# Substitutions in a minibinder against a Curtobacterium DUF3168 protein

The target was a DUF3168 domain-containing protein from Curtobacterium.

Target sequence: MSPRTERAQQIADLIDNAVRTDGLDGVLVTINGLEVPQGAPDGAVIILPPRLTFPTYHQTEATWELLVTAGPVDNHIVAWDRIDSIVAAIAPGLDVTVAEPASFAPNAGPPLSAYLLTYTDPE

Starting binder sequence: MALYKIIAFYYDKNDEPRVLEDRFRVPSSGSSEEEDVEEVKRKFMRYFRRREKKDGAYGLVLFIIKLSN

The predicted pose of the binder on its target:
Amino acid sequence: MSPRTERAQQIADLIDNAVRTDGLDGVLVTINGLEVPQGAPDGAVIILPPRLTFPTYHQTEATWELLVTAGPVDNHIVAWDRIDSIVAAIAPGLDVTVAEPASFAPNAGPPLSAYLLTYTDPE
Amino acid sequence: MALYKIIAFYYDKNDEPRVLEDRFRVPSSGSSEEEDVEEVKRKFMRYFRRREKKDGAYGLVLFIIKLSN
Repeated sequence: MSPRTERAQQIADLIDNAVRTDGLDGVLVTINGLEVPQGAPDGAVIILPPRLTFPTYHQTEATWELLVTAGPVDNHIVAWDRIDSIVAAIAPGLDVTVAEPASFAPNAGPPLSAYLLTYTDPE
Repeated sequence: MALYKIIAFYYDKNDEPRVLEDRFRVPSSGSSEEEDVEEVKRKFMRYFRRREKKDGAYGLVLFIIKLSN
């Protein structure tokens, strides 16, 4: 397992613990977007591939992006409330610097509301 | 111009999960975000169909994120 995949799994474990500690049952936390069910009615956090920078030749800095999404597709207020709860659970512990609205468009379904969170991990 | 990030998850011919990241610029004049997303999907799918044919890729899931102007 590469160091980045190993770190991605560590971040996933931290997020999973944070959402469970806040009582948010059923939130799927994964590094593999293929695991996200269509609609994601209880919520999902997908850890995306990081952007790497090399401030020195011995140092790597990773900027992680987290895609937070939730259903239902037909009730934006409920979806936003769920997304807000997930973000509130995870953002303080990770020192999230940016949260931007996003959407994703599956090949066969309606688009889902999402937030893209940015987290820098100095390692 | 508006910049869009795409994250594509798929399985390869060995049933292994794969991820691609790409970015597309679209003209921002007169178009809605929904129209931009559809254009980005069309541009990406043209590229990805070659990957399906050449590499046996399947099961595609797309995430399209608008980056700030």

All structures and binding outcomes described here were predicted by computation, and none was measured experimentally.

## The binder's helix

The first trial put arginine in place of the binder's Glu33, and the score was essentially unchanged. The starting design had no reliable docked arrangement, and the arginine only grazed target Pro101 and Ala102. The starting design remained the running best.

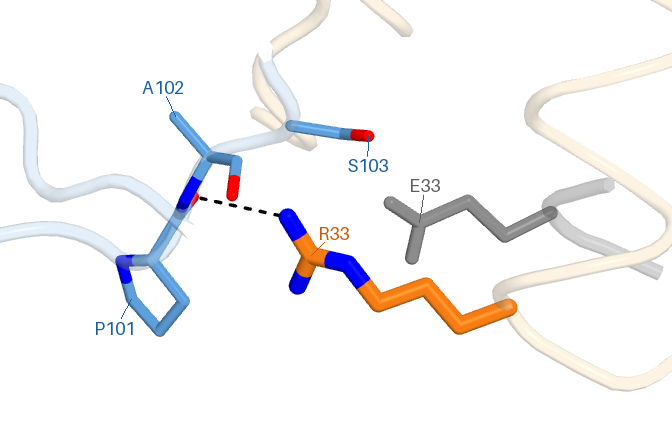
Arginine in place of binder Glu33 near target Pro101, Ala102 and Ser103, with the old side chain gray, the new one orange and target residues blue. Each close-up shows one of several predicted models, with close polar atoms joined by dashes; the text counts only contacts that most of the models share.

Tryptophan in place of Val37, in the same helix, made no appreciable predicted difference. The binder could not be placed with confidence either before or after, so there were no contacts to interpret, and valine stayed.

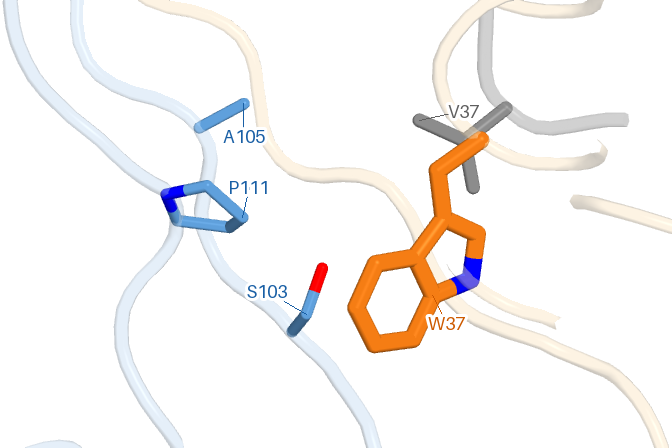
Tryptophan in place of binder Val37, with target Ser103, Ala105 and Pro111.

## The binder's strands

Alanine in place of Val61, in the binder's third strand, gave a predicted gain and became the running best. The complex now had a credible pose, with the alanine against target Leu34 and Phe104. Valine branches right next to the backbone, and a lone methyl group probably let the strand settle where that bulk had not fitted.

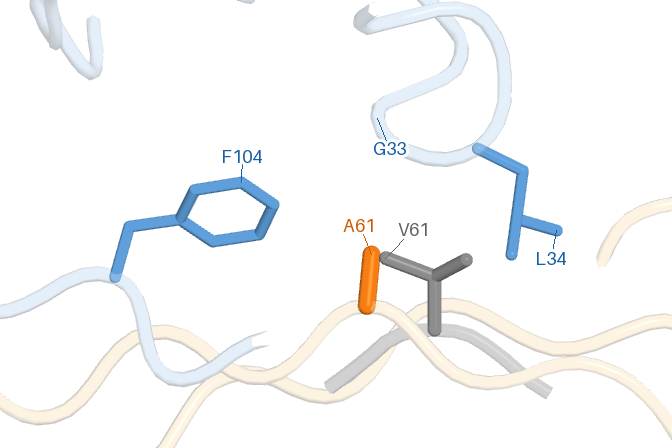
Alanine in place of binder Val61, with target Gly33, Leu34 and Phe104.

With phenylalanine in place of Tyr11, in the first strand, the modelled interface deteriorated. The tyrosine had hydrogen-bonded to target Asn32 and rested against Leu34, whereas the variant could no longer be docked reliably. The two residues differ only by a hydroxyl, which suggested that this polar contact helped anchor the binder at this stage. Tyrosine was retained.

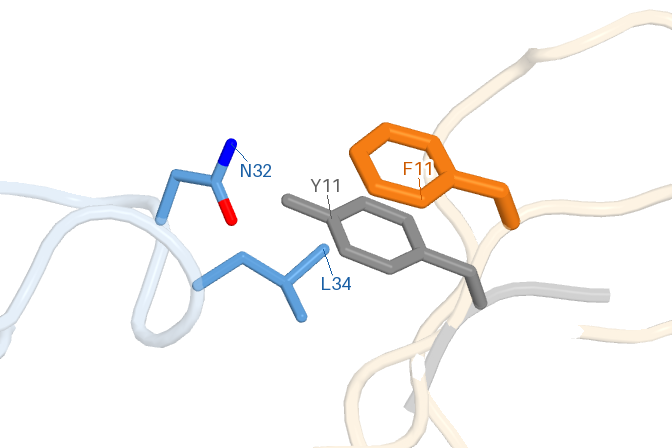
Phenylalanine in place of binder Tyr11, with target Asn32 and Leu34.

Arginine in place of Lys5, also in the first strand, scored about level with the running best. Lysine had formed a salt bridge with target Glu65 while lying near the like-charged Arg51. Arginine kept the bridge and avoided that close approach, but with no evident benefit, and it was not adopted.

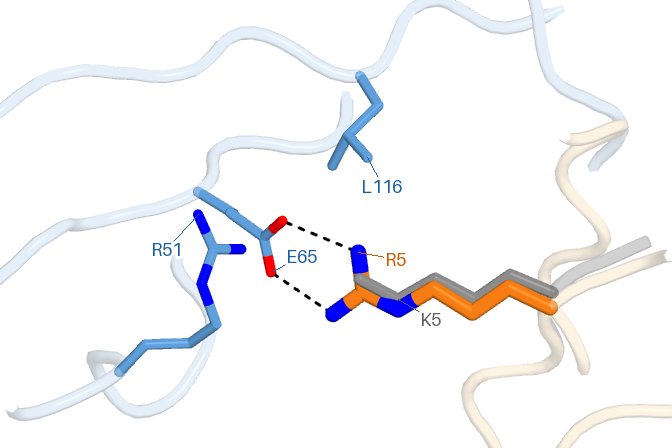
Arginine in place of binder Lys5, with target Arg51, Glu65 and Leu116.

Isoleucine in place of Phe63, in the third strand, was predicted to improve binding and was carried forward. The ring had lain against target Ile46, Leu67 and Phe104, and isoleucine kept the latter two while exchanging Ile46 for Leu48. Binder Val37 also reached target Pro111, although binder Leu62 and Ile65 lost their packing against target Ala105 and Ala102, respectively. The smaller, strand-favoring side chain may have seated the binder better on this hydrophobic patch.

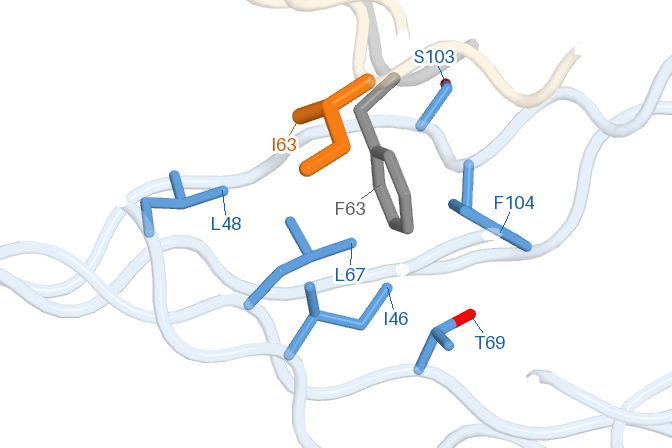
Isoleucine in place of binder Phe63, with target Ile46, Leu48, Leu67 and Phe104.

The next trial, valine in place of the binder's Ile64, was inferior by the score and was dropped. Both residues made the same backbone hydrogen bond with target Ser103, so the contacts did not explain the loss.

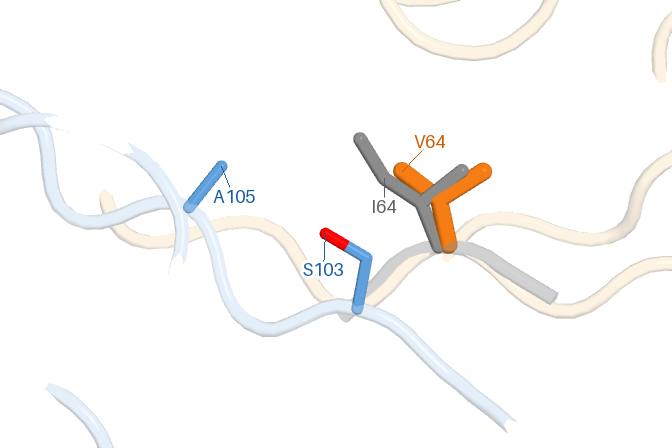
Valine in place of binder Ile64, with target Ser103 and Ala105.

Proline in place of the binder's Ala61 brought a large predicted loss. Alanine had contacted target Phe104, and proline touched Leu34 as well, but the first strand suffered: binder Ile7 lost target Leu48, and binder Phe9 and Tyr11 lost their contacts with target Asn32. Proline is bulkier than alanine, restricts the backbone and lacks an amide hydrogen, so it probably disturbed the sheet. Alanine stayed.

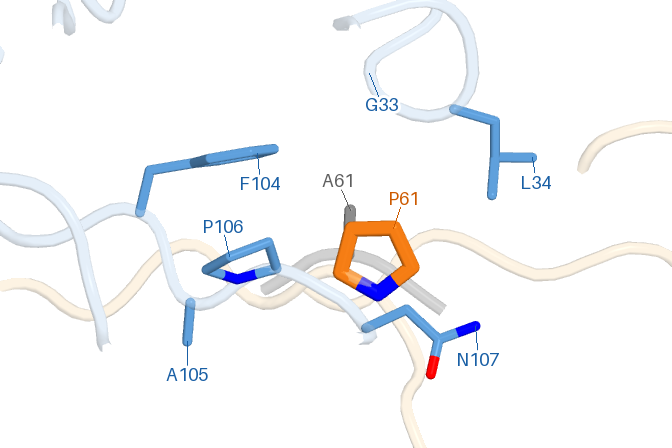
Proline in place of binder Ala61, with target Leu34, Phe104 and Pro106.

Isoleucine in place of Pro17, in the binder's second strand, left the prediction about where it was. Proline had only brushed target Asn32, while isoleucine packed against both Asn32 and Leu34. The extra contact brought no clear reward, and the running best stood.

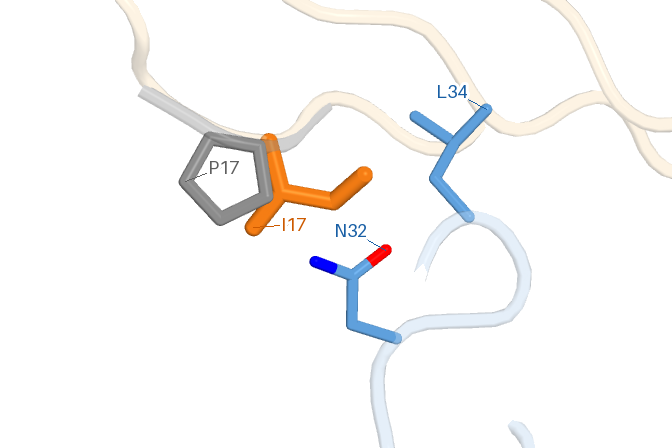
Isoleucine in place of binder Pro17, with target Asn32 and Leu34.

## The target's loop around Ala108 and the surface at Leu34

Isoleucine in place of Lys41, in the binder's helix, was expected to enhance affinity and gave a new running best. Lysine had hydrogen-bonded to the backbone of target Pro106, Asn107 and Gly109, whereas isoleucine made only glancing contact with Ala105, Ala108, Gly109 and Pro111. Nearby, binder Leu60 shifted its packing from target Asn107 to Ala108 and gained a backbone hydrogen bond there, and binder Ala61 regained target Leu34. Removing a long, charged side chain may have let this largely nonpolar loop fit better against the binder.

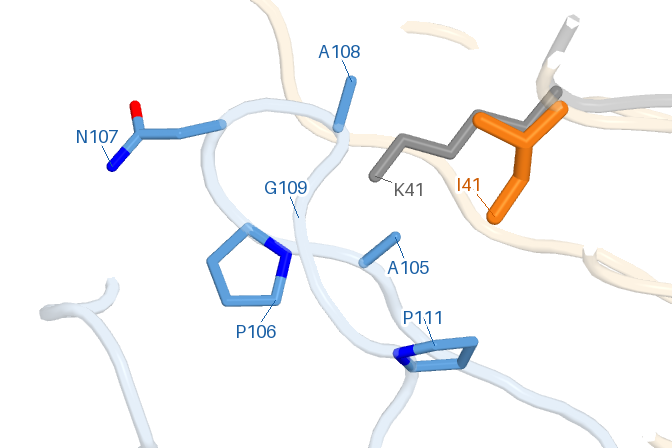
Isoleucine in place of binder Lys41, with target Ala105 through Gly109 and Pro111.

Tryptophan in place of the binder's Tyr11 was neutral by the score and was not kept. By now the tyrosine showed only packing against target Leu34, which tryptophan reproduced. With no hydrogen bond to Asn32 left to lose, this exchange of rings may have cost less than the earlier one.

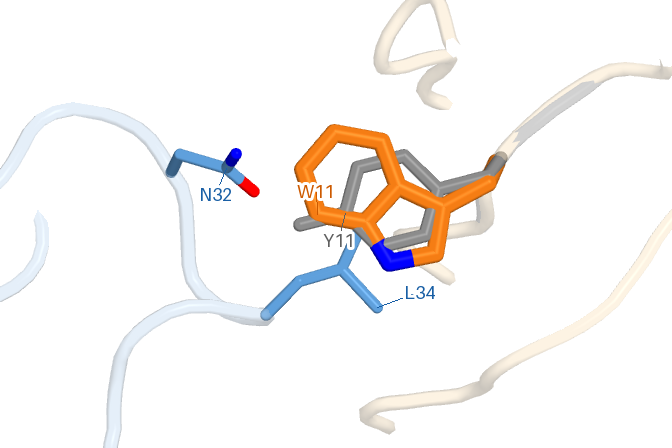
Tryptophan in place of binder Tyr11, with target Asn32 and Leu34.

Restoring valine in place of the binder's Ala61 was predicted to impair binding severely, and alanine was retained. Valine added target Gly33 and Pro106 to alanine's partners, Leu34 and Phe104. However, binder Leu60 lost both its hydrogen bond and its packing with target Ala108, and binder Ile7 lost target Leu48. As with proline, touching more residues locally seemed to signal crowding that displaced other parts of the interface.

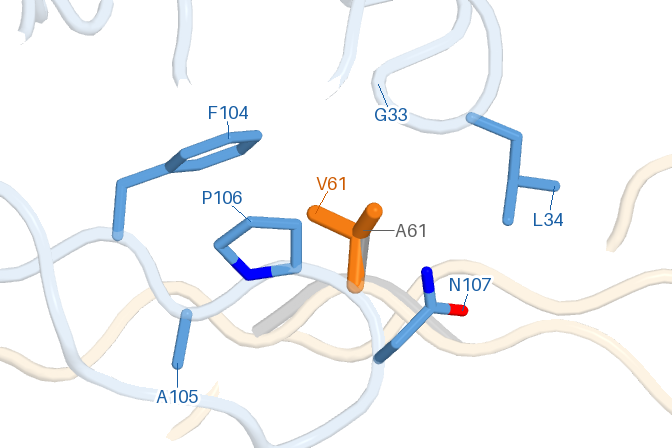
Valine in place of binder Ala61, with target Gly33, Leu34, Phe104 and Pro106.

## The patch around target Leu48

The modelled interface deteriorated sharply with lysine in place of the binder's Ile63. Isoleucine had sat against target Leu48, Leu67 and Phe104, while the lysine variant had no dependable pose. Burying a charge among these nonpolar side chains was the likely problem, and the substitution was discarded.

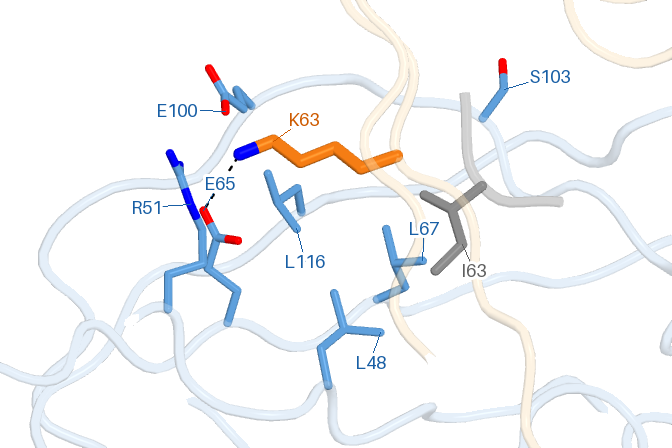
Lysine in place of binder Ile63, with target Leu48, Arg51, Glu65 and Leu67.

Leucine in place of Ile7, in the binder's first strand, produced no clear predicted change. Packing against target Leu48 dwindled to a light touch, and binder Leu60 lost its backbone hydrogen bond to target Ala108. These small losses appeared tolerable, but isoleucine stayed.

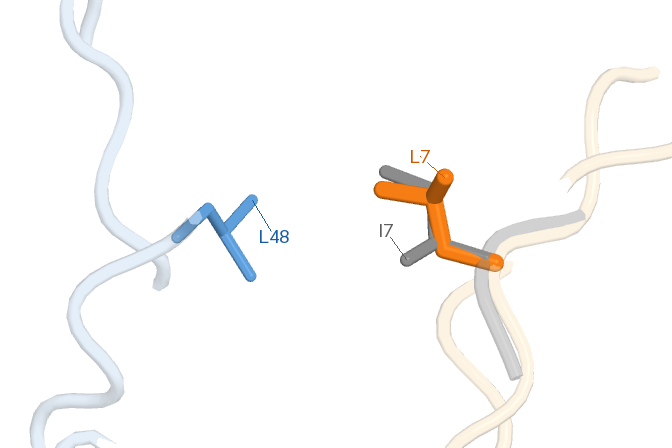
Leucine in place of binder Ile7, with target Leu48.

## The edges of the interface

Phenylalanine in place of Leu60, in a binder loop, roughly tied with the running best and was not adopted. It kept the backbone hydrogen bond to target Asn107 but lost the one to Ala108, and its packing moved from Ala108 to Asn107. Binder Val37 and Ile41 gained packing against target Ser103 and Ala105, respectively, while binder Ile64 and Leu62 lost theirs against target Ser103 and Ala108. These exchanges may have cancelled out.

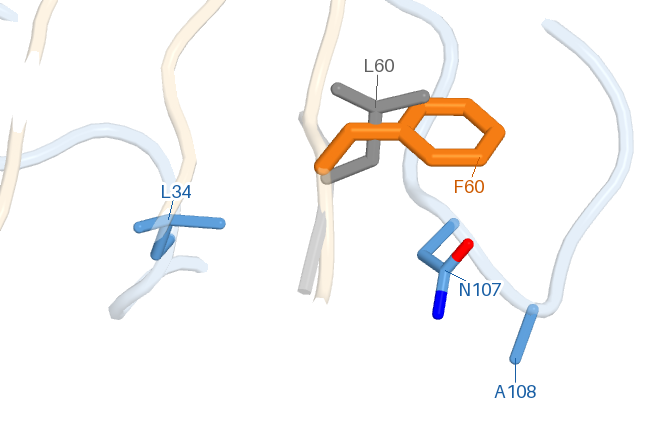
Phenylalanine in place of binder Leu60, with target Leu34, Asn107 and Ala108.

Arginine in place of the binder's Lys5, tried again, was superior by the score and was carried forward. In this background lysine lay near target Arg51 without bridging to Glu65, and arginine made that salt bridge while remaining close to Arg51. Binder Glu38 and Ile41 gained packing against target Pro111 and Ala105, respectively, while binder Leu62 and Ile64 lost theirs against target Ala108 and Ser103. Arginine's longer reach plausibly mattered now because it supplied a bridge that lysine had still made in the earlier trial.

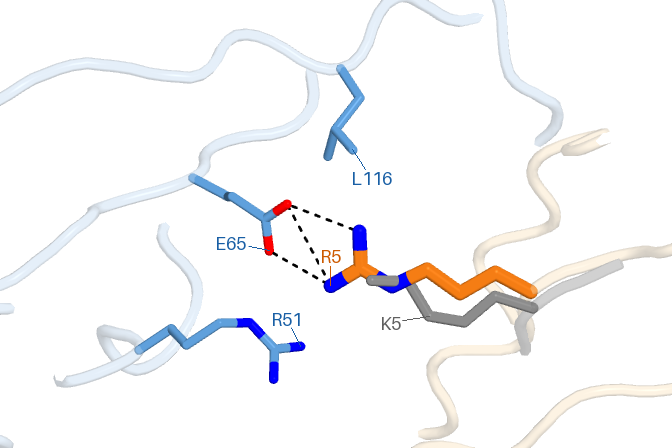
Arginine in place of binder Lys5, with target Arg51, Glu65 and Leu116.

Valine in place of Ile65, in the binder's third strand, had little effect on predicted affinity. The shorter side chain kept target Glu100 but lost Leu116, suggesting that the latter contact contributed little. Isoleucine was retained.

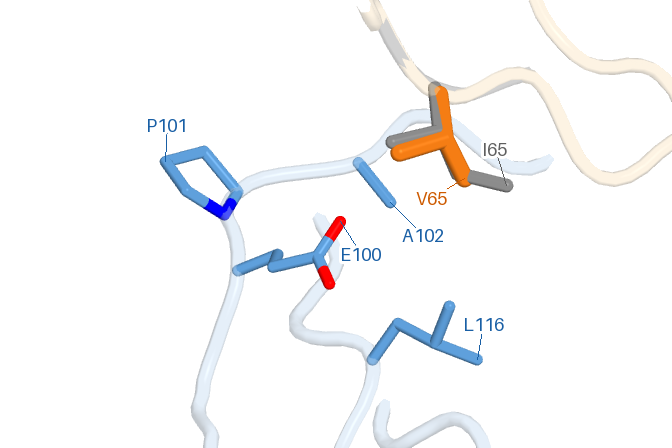
Valine in place of binder Ile65, with target Glu100, Ala102 and Leu116.

## What the target wants from a binder

The best design overall carried Arg5, Ile41, Ala61 and Ile63. It was far superior to the start by the score and had a confidently modelled interface.

Final binder sequence: MALYRIIAFYYDKNDEPRVLEDRFRVPSSGSSEEEDVEEVIRKFMRYFRRREKKDGAYGLALIIIKLSN

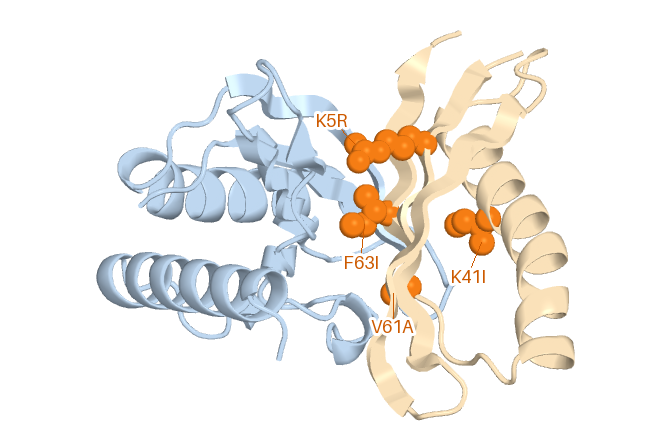
The whole final complex, with the target pale blue, the binder pale orange and side chains that differ from the start as orange spheres.

The predictions favored a binder whose third strand paired with the target's exposed strand, with binder Leu62 and Ile64 making backbone hydrogen bonds to target Ala105 and Ser103. Binder Leu60 extended this pairing to the target's loop at Asn107 and Ala108.

Side-chain choice mattered most at binder positions 61 and 63. The former needed something as small as alanine against target Leu34 and Phe104, and the latter did best with isoleucine against target Leu48, Leu67 and Phe104. Binder Ile7, Phe9 and Tyr11 covered the adjoining surface, including target Leu34 and Leu48. On the binder's helix, nonpolar isoleucine at position 41 was preferred to lysine beside target Ala105, Ala108 and Pro111. At the charged edge, binder Arg5 paired with target Glu65, and binder Glu21 with target Arg51.

The predictions argued most strongly against valine or proline at binder position 61 and lysine at 63, and also disfavored phenylalanine at 11 and valine at 64. Additional contacts alone were a poor guide, and a substitution that was neutral in one background could give a predicted gain in another.